The target is the NIF system FeS cluster assembly NifU C-terminal domain-containing protein from Planctomycetota.

Target sequence: MSESLKEQVARILTEEVAPAFELDGSRIEVVDVSDGVAQLRFDGVCSSCPATLMTIIMGLEQELQKRIPQIAYIEAVI

Starting minibinder sequence: NKKLKKIIKIIIHIIFIKNLIKKIKKLKKKIKNASKDEKQRAKRIIKRIKKQLIITIILLIILIKEQQ

Structure prediction before any mutation:
Amino acid sequence: MSESLKEQVARILTEEVAPAFELDGSRIEVVDVSDGVAQLRFDGVCSSCPATLMTIIMGLEQELQKRIPQIAYIEAVI
Amino acid sequence: NKKLKKIIKIIIHIIFIKNLIKKIKKLKKKIKNASKDEKQRAKRIIKRIKKQLIITIILLIILIKEQQ
């Protein structure tokens, strides 16, 4: 039984990447993974704090790309 | 210090913008000799990054003007 790229991203975020940033992986939803772009929705993160979200995205992207090189870009969705 | 916190936020916006521009440049370089399908996929990704770039620039302008 093979694991889709979306499932792989969700697993790696929950098990490795989110814990490394002390983030609750259950509050990060992988909405879609297509064309090497992962769309993430963050539950409970301050939506009026753009710098915080940018910092999180840059860190998650860097660590995720190390583990799953097929991911070229991460974006946050509402 | 409130002024220091604002400067840090500005720096974060600038770094994020620079990273987005770097991604666009890497994608454009990668597709120079790519197949038609790979070029179209890269163009779709670039379009999404450009939208985020515009939003981030607007947010930066708003942040800078808060001292008014």
């Amino acid at each position: 039984m093979s694991e889709s790229l979306k499932e792989q991203v969700a697993r790696i975020l929950t098990e490795e990447v989110a814990p490394a940033f002390e983030l609750d992986g259950s509050r990060i939803e992988v909405v879609d993974v297509s064309d090497g772009v992962a769309q993430l929705r963050f539950d409970g993160v301050c939506s009026s704090c753009p710098a915080t979200l940018m910092t999180i995205i840059m860190g998650l992207e860097q660590e995720l790309q190390k583990r799953i090189p097929q991911i070229a870009y991460i974006e946050a969705v509402i | 210090n409130k002024k220091l916190k604002k400067i840090i936020k500005i720096i974060i916006h600038i770094i994020f913008i620079k990273n987005l521009i770097k991604k666009i440049k890497k994608l454009k370089k990668k597709i120079k000799n790519a197949s038609k399908d790979e070029k179209q996929r890269a163009k779709r990704i670039i379009k999404r990054i450009k939208k985020q770039l515009i939003i981030t620039i607007i947010l930066l302008i708003i942040l800078i003007k808060e001292q008014q």

All structures and outcomes here come from computational prediction of the binding interface, not from measurement.

What would you expect from applying Lys9His, His13Met, Ile15Met and Lys47Arg to the starting binder? Expect weaker binding. On the binder's first helix, His9 keeps lysine's contact with target Ala51, but Met13 retains only target Met54, and Met15 just grazes target Met58. Position 47, on the second helix, has no steady partner either way. Binder Ile12 and Leu59 also lose target Met54 and Pro50, respectively, suggesting looser hydrophobic packing. The starting design remains the incumbent, the best so far.

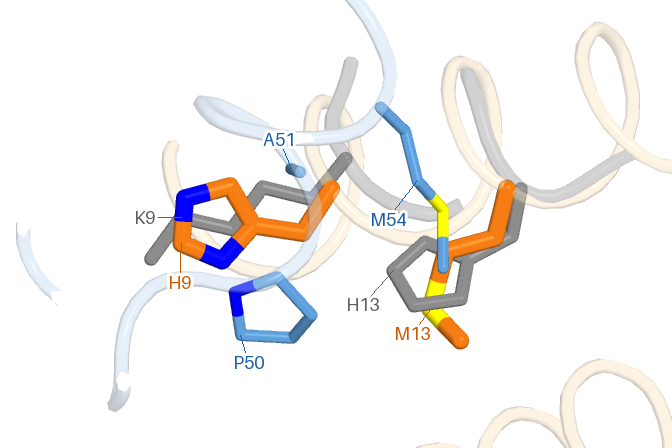
His13Met and Lys9His beside target Pro50, Ala51 and Met54, with old side chains gray, new ones orange and target residues blue. Only one of the repeated predictions is pictured each time, with dashes for its possible hydrogen bonds; the text goes by what most predictions agree on, which may be fewer bonds.

Should I worry about combining Ile12Thr, Lys23Leu, Ile45Arg and Arg48Leu? Yes, binding is predicted to worsen greatly, and the candidate cannot be placed reliably on the target. In the incumbent, Ile12 rests against target Ala51 and Met54, and Ile45 against target Asp35 and Val37. Binder Lys23 and Arg48 form salt bridges with target Glu61 and Glu75, respectively. Leucine cannot make those bridges, a plausible cost, though no substitution can be singled out.

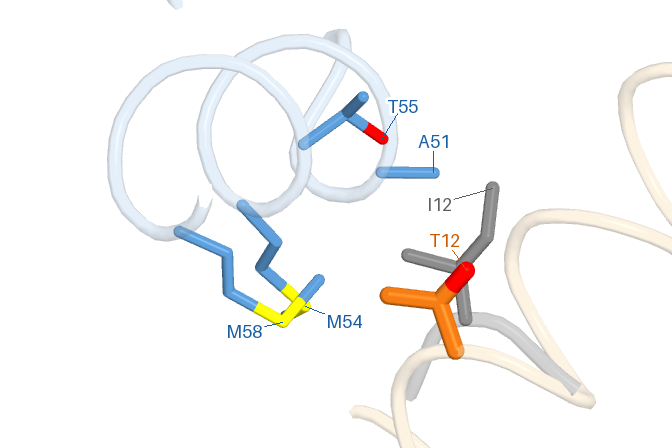
Ile12Thr laid onto the incumbent's pose, with target Ala51, Met54, Thr55 and Met58.

My budget covers only candidates that improve binding, so does Asn19Asp with Leu27Tyr qualify? It qualifies, as predicted binding goes up. On the first helix, Asp19 gives up asparagine's faint contact with target Met58, while the longer Tyr27 brushes a target loop at Ala72, where leucine had no steady contact. Binder Ile45 loses target Val37. These small shifts do not clearly explain the gain. Both substitutions carry forward.

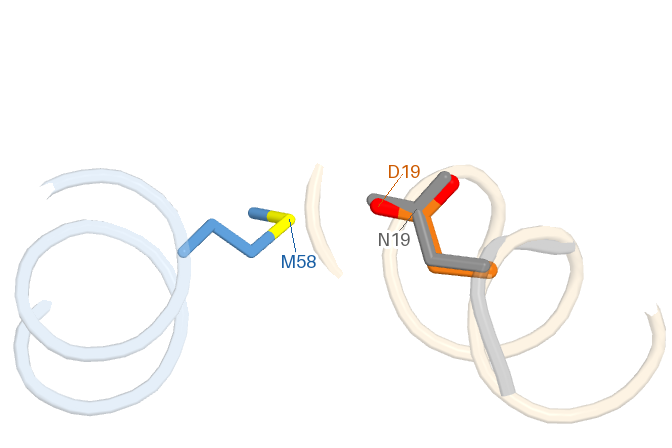
Asn19Asp near target Met58.

Could you check whether Phe16Asn with Arg41Lys gives the target a stronger partner than the incumbent? No, the prediction is a far weaker one, with no dependable bound arrangement. Binder Phe16 lies against target Met54, Ile57 and Met58, a greasy surface that small, polar asparagine would cover poorly. Replacing binder Arg41 may also cost its hydrogen bond to the backbone of target Asp35. The incumbent stays.

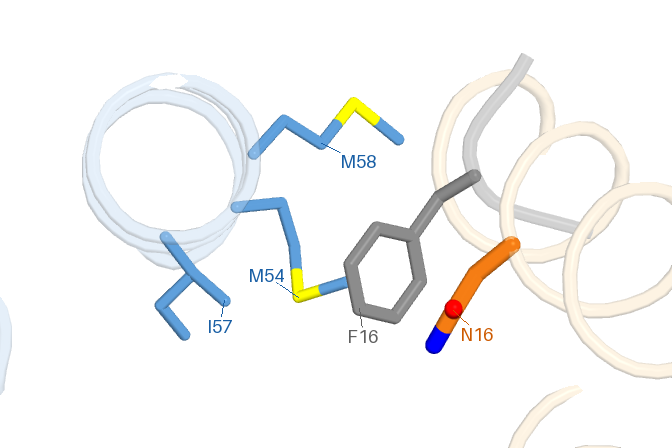
Phe16Asn with target Met54, Ile57 and Met58.

What happens to affinity when Ile12Val and Ile15Ala are introduced? Predicted affinity falls. Binder Val12 still meets target Ala51 and Met54, but Ala15 hardly reaches target Met58, which isoleucine covered. Both substitutions trim nonpolar bulk from the first helix, probably leaving less hydrophobic surface buried. Neither is kept.

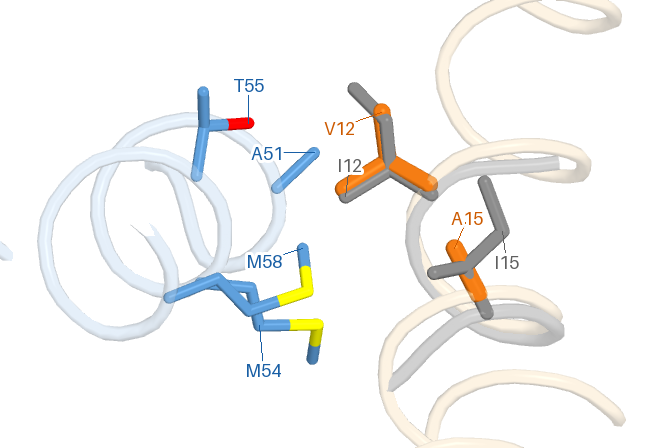
Ile12Val and Ile15Ala with target Ala51, Met54, Thr55 and Met58.

What would you expect from Ile15Glu together with Phe16Trp? Expect much weaker binding, with no trustworthy model of the complex. In the incumbent, both binder positions contact target Met58, and Phe16 also covers target Met54 and Ile57. Glutamate would bring a charge to this nonpolar patch, and tryptophan might crowd it. The candidate is dropped without separating those possibilities.

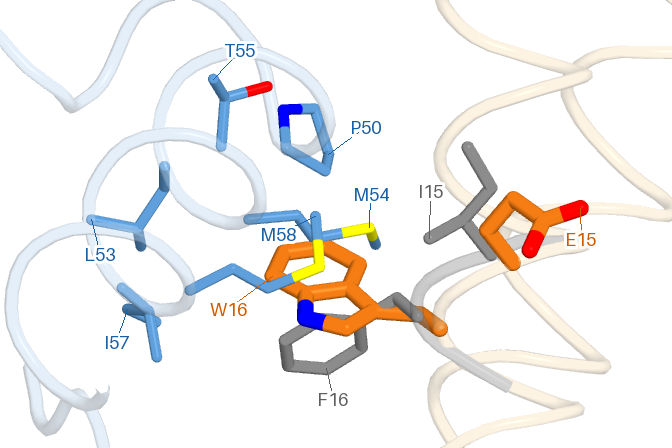
Phe16Trp and Ile15Glu laid onto the incumbent's pose, with target Met54, Ile57 and Met58 among the residues drawn.

Should I worry about making Ile12Val, Asp19Ser, Ile45Val and Ile49Phe at once? Yes, binding is predicted to worsen sharply, and the binder's placement becomes uncertain. Valines would shorten the side chains facing target Ala51 and Met54 (binder position 12) and target Asp35 (position 45), while Phe49 would add bulk against target Tyr73. Binder Asp19 has no steady contact to lose. Ile12Val left the complex intact earlier, so it is unlikely to be the whole cause.

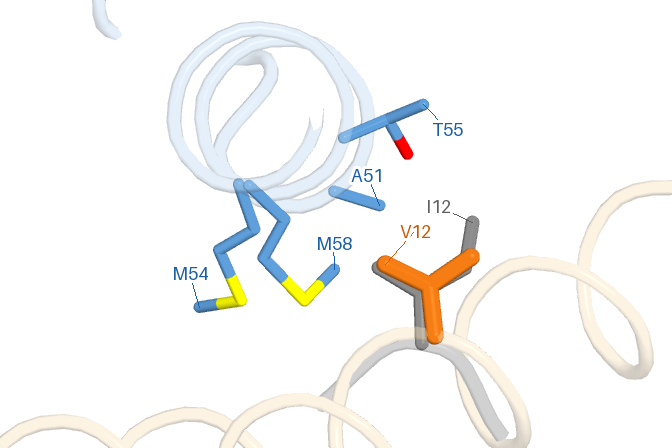
Ile12Val with target Ala51, Met54, Thr55 and Met58.

If I can afford only improvements, does Phe16Tyr with Ile45Leu qualify? It does, with binding computed to rise. Binder Tyr16 keeps an aromatic ring against target Met54 and Met58, though it loses target Ile57. On the second helix, position 45 switches from target Asp35 to Ala72, perhaps a better match for a nonpolar side chain. Binder Tyr27 now settles against that alanine, Lys23 hydrogen-bonds to its backbone, and Arg44 lies closer along target Asp35. A snugger fit at these loops may explain the gain, and the candidate becomes the incumbent.

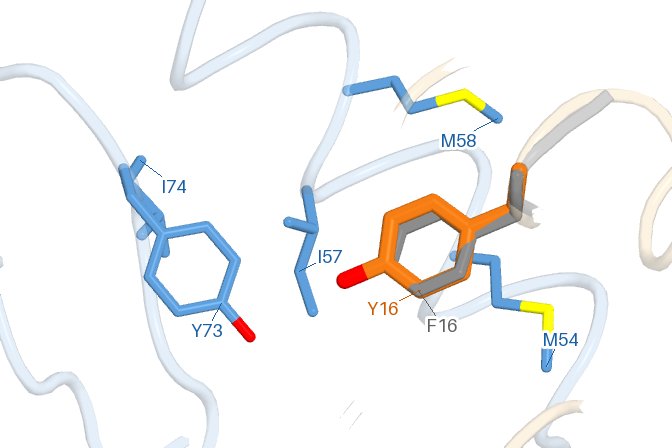
Phe16Tyr with target Met54, Ile57, Met58, Tyr73 and Ile74.

Would Ile12Trp with Thr56Leu give the target a stronger partner? No, a much weaker one is predicted. Binder Trp12 exchanges firm contact with target Ala51 and Met54 for glancing contact with target Met54, Thr55 and Met58. Leu56, on the second helix, only skims the Met54 that threonine rested on. Binder His13 loses target Ala51, and the Lys23 and Tyr27 contacts with target Ala72 disappear. The added bulk may shift the binder, at a cost that new bonds from its Arg41 to target Asp35 do not repay.

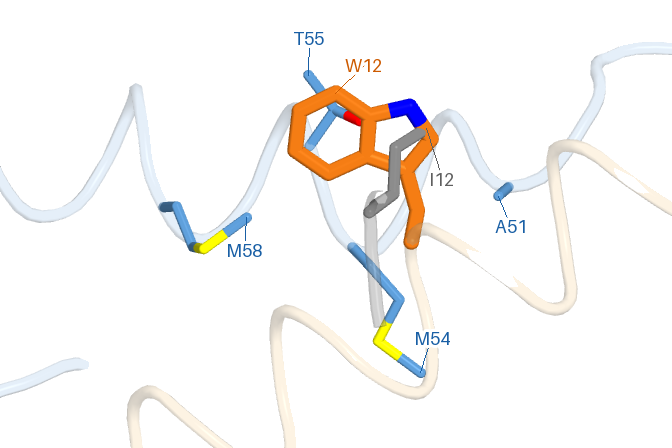
Ile12Trp with target Ala51, Met54, Thr55 and Met58.

What happens to affinity with His13Met and Gln52Gly? It holds roughly steady in the prediction. Binder Met13 meets target Ala51 and Met54 as histidine did, while Gly52, on the second helix, gives up most of glutamine's contact with target Tyr73. Binder Leu20 gains that tyrosine and Tyr16 gains target Ile57, but Ile12 loses target Met54. The changes seem to cancel, and the incumbent stays.

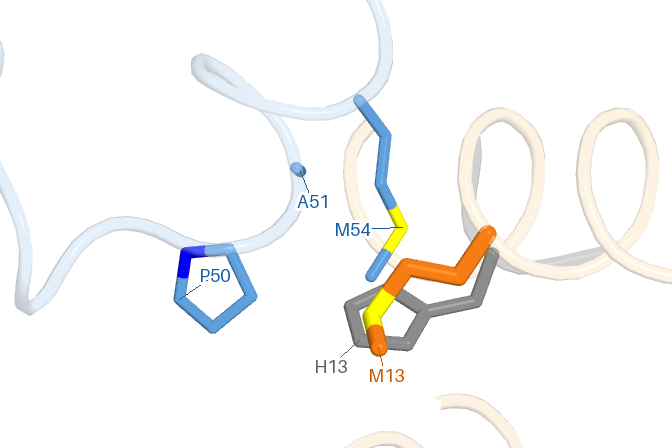
His13Met with target Pro50, Ala51 and Met54.

What would you expect from Leu20Lys paired with Lys23His? Expect far weaker binding. Binder Lys20 trades a faint touch on target Tyr73 for a salt bridge to target Glu61. His23 keeps Tyr73 and hydrogen-bonds to Glu61, but loses lysine's salt bridge and its bond to the backbone of target Ala72. Binder Tyr27 and Leu45 also leave that alanine. Relocating the bridge apparently cannot compensate for releasing the loop, and the pair is discarded.

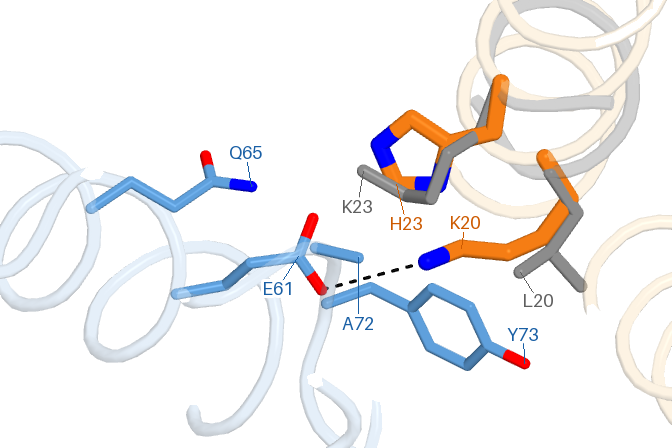
Lys23His and Leu20Lys with target Glu61, Gln65, Ala72 and Tyr73.

Should I worry about combining His13Met, Asp19Arg, Gln52Gly and Thr56Ala? No, they are predicted to enhance binding. Binder Asp19 sat near target Glu61, a like charge; arginine removes that likely repulsion and lies against target Met58. Met13 extends to target Pro50, while Gly52 and Ala56 retain only light contact with target Tyr73 and Met54, respectively. Binder Leu20 again gains Tyr73 as Ile12 loses Met54. Since His13Met with Gln52Gly was neutral, the gain appears to need Asp19Arg, Thr56Ala or both. All four carry forward.

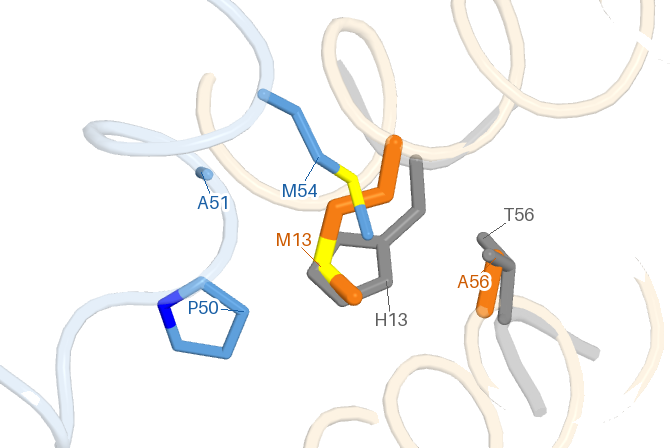
His13Met and Thr56Ala with target Pro50, Ala51 and Met54.

With funds only for better binders, does Ile12Gln with Leu20Phe qualify? It does not, as predicted binding drops steeply. Polar Gln12 leaves target Ala51 and merely brushes target Thr55. Phe20 keeps leucine's contact with target Tyr73, but binder Lys23 loses it. Binder Lys9 and Met13 also slip off target Ala51 and Pro50, respectively. Although binder Ala56 and Leu59 gain target Met54, the first helix seems less well seated.

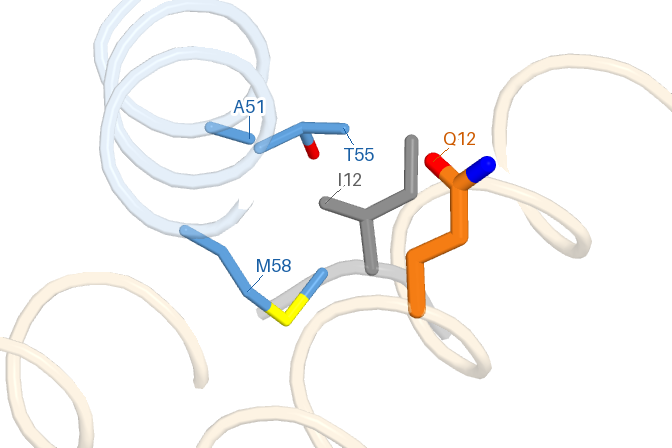
Ile12Gln with target Ala51, Thr55 and Met58.

Could you check whether Tyr27Phe with Arg44Gln makes a stronger partner than the incumbent? No, it is modelled as a weaker one. Binder Phe27 contacts target Ala72 as tyrosine did, but neutral Gln44, on the second helix, loses arginine's packing and salt bridge with target Asp35. That lost charge pair is the likelier cause, though the missing tyrosine hydroxyl could matter too. The incumbent stays.

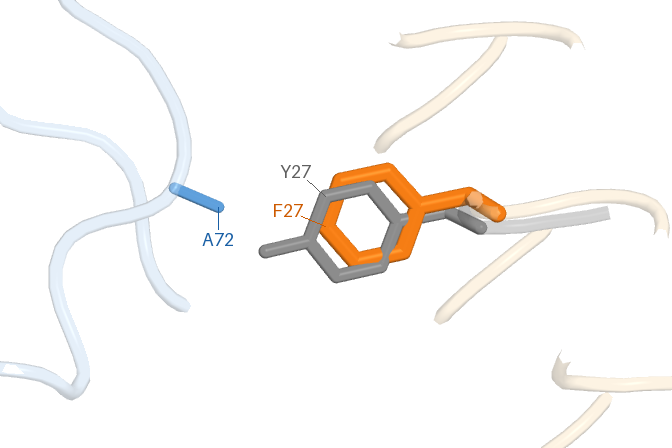
Tyr27Phe beside target Ala72.

What happens to affinity when Lys23Arg and Leu45Ile go in? Computed affinity falls a long way. Binder Arg23 preserves the bridge to target Glu61 and the backbone bond to target Ala72, but loses target Tyr73. Ile45 keeps Ala72 and adds target Asp35 and Val37, while binder Met13 loses target Pro50. The contacts do not readily explain so large a drop, and neither substitution is kept.

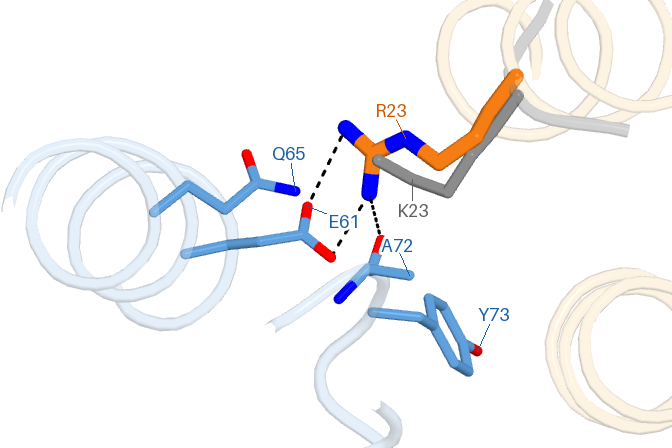
Lys23Arg with target Glu61, Gln65, Ala72 and Tyr73.

What would you expect from Lys9Glu with Tyr16Leu? Expect substantially weaker binding. The partners are unchanged: binder Glu9 meets target Ala51, and Leu16 meets target Met54 and Met58. Leucine may cover the methionines less well than an aromatic ring, and the charge reversal may suit this acidic target poorly, but the contacts cannot decide. The incumbent stays.

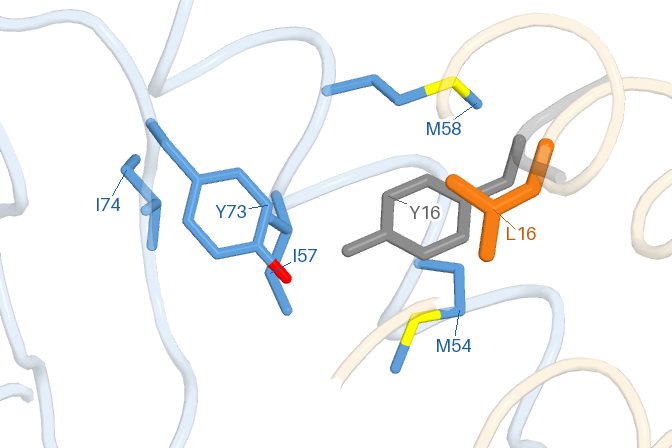
Tyr16Leu with target Met54, Ile57, Met58, Tyr73 and Ile74.

Should I worry about Arg19Asn with Leu59Ser? No, predicted binding seems about the same. Binder Asn19 has only slight contact with target Met58, where arginine lay firmly, and Ser59, on the second helix, still meets target Pro50. Unless their effects offset each other, neither position depends on a large side chain. The incumbent is retained.

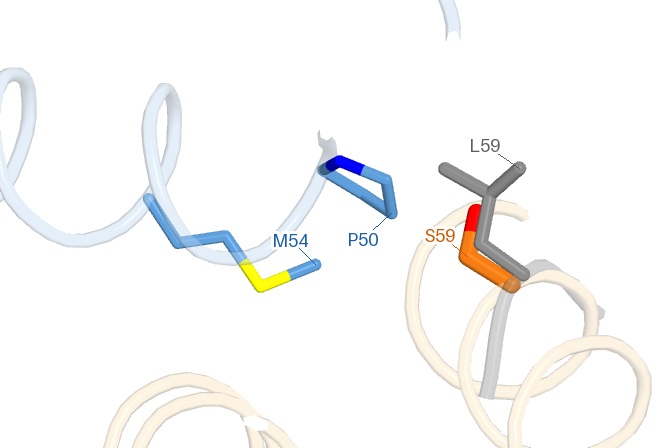
Leu59Ser with target Pro50 and Met54.

On a budget reserved for gains, does Ile49Leu with Leu59Phe qualify? It does not; binding is predicted to decline markedly. Binder Leu49 keeps target Tyr73 and Phe59 keeps target Pro50, yet binder Ile12, Met13 and Lys23 lose target Ala51, Pro50 and Tyr73, respectively. Reshaping the second helix's side chains may displace the first helix, outweighing a new salt bridge from binder Arg19 to target Glu61.

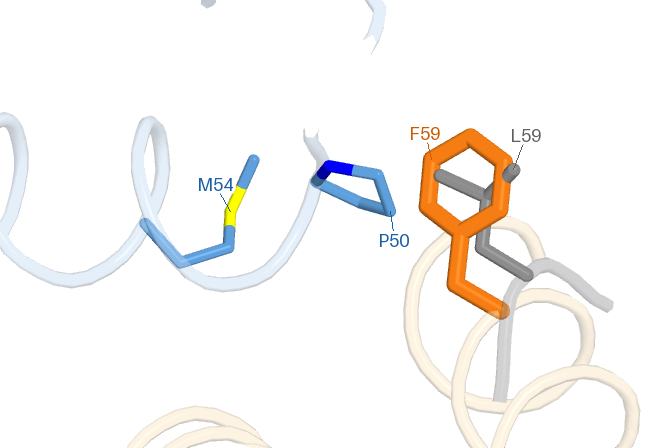
Leu59Phe with target Pro50 and Met54.

Would Lys23Arg with Arg48Gln give the target a stronger partner? No, the prediction is a far weaker one, with no reliable docking position. Binder Arg48 bridges to target Glu75, hydrogen-bonds to target Ser34 and rests on target Val37; glutamine lacks its charge and reach. Lys23Arg alters the link to target Glu61, Ala72 and Tyr73 and also appeared in an earlier steep loss, so either substitution could contribute.

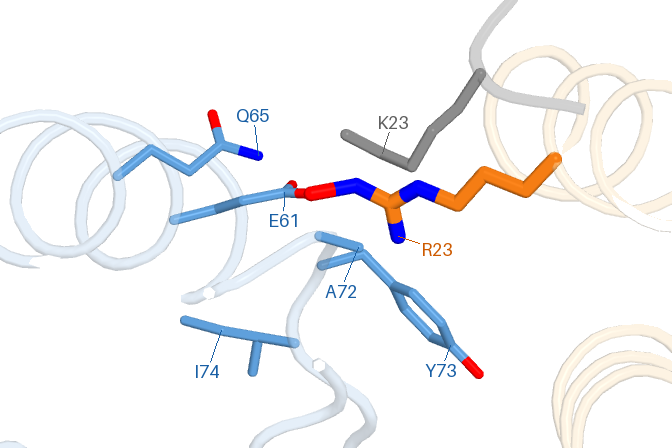
Lys23Arg with target Glu61, Gln65, Ala72, Tyr73 and Ile74.

The incumbent finishes as the best design, with a confidently modelled interface and far better predicted binding than the start. It carries His13Met, Phe16Tyr, Asn19Arg, Leu27Tyr, Ile45Leu, Gln52Gly and Thr56Ala.

Final sequence: NKKLKKIIKIIIMIIYIKRLIKKIKKYKKKIKNASKDEKQRAKRLIKRIKKGLIIAIILLIILIKEQQ

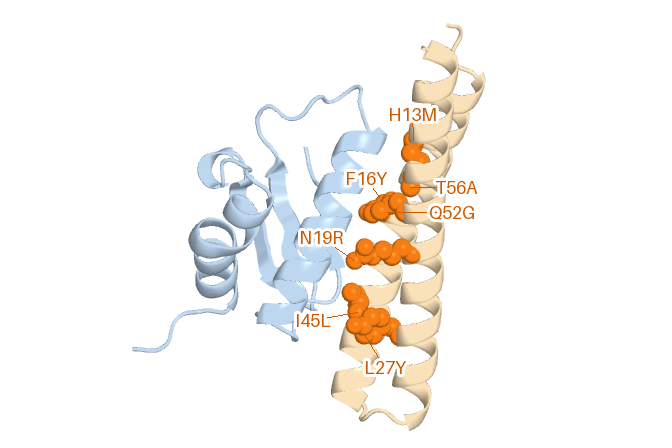
The final complex, with the target pale blue, the binder pale orange and side chains that differ from the start as orange spheres.

The predictions favor well-fitted nonpolar side chains on the binder's first helix, facing target Pro50, Ala51, Met54 and Met58: isoleucine at 12 and 15, and an aromatic ring at 16, where tyrosine or phenylalanine serves. Around target Ala72 and Tyr73, they favor binder Leu20, Tyr27, Leu45 and Ile49. They also favor positive charges opposite the target's acids, with binder Lys23 at Glu61, Arg44 at Asp35 and Arg48 at Glu75. Binder positions 13, 19, 52 and 59 appear more forgiving, though an acid at 19 risks repelling target Glu61.

Because the substitutions came in groups, the warnings are inferences. The predictions argue against shrinking binder positions 12 and 15, putting strongly polar residues at 12, 15 or 16, adding tryptophan at 12 or 16, neutralizing Arg44 or Arg48, and replacing Lys23, even with arginine.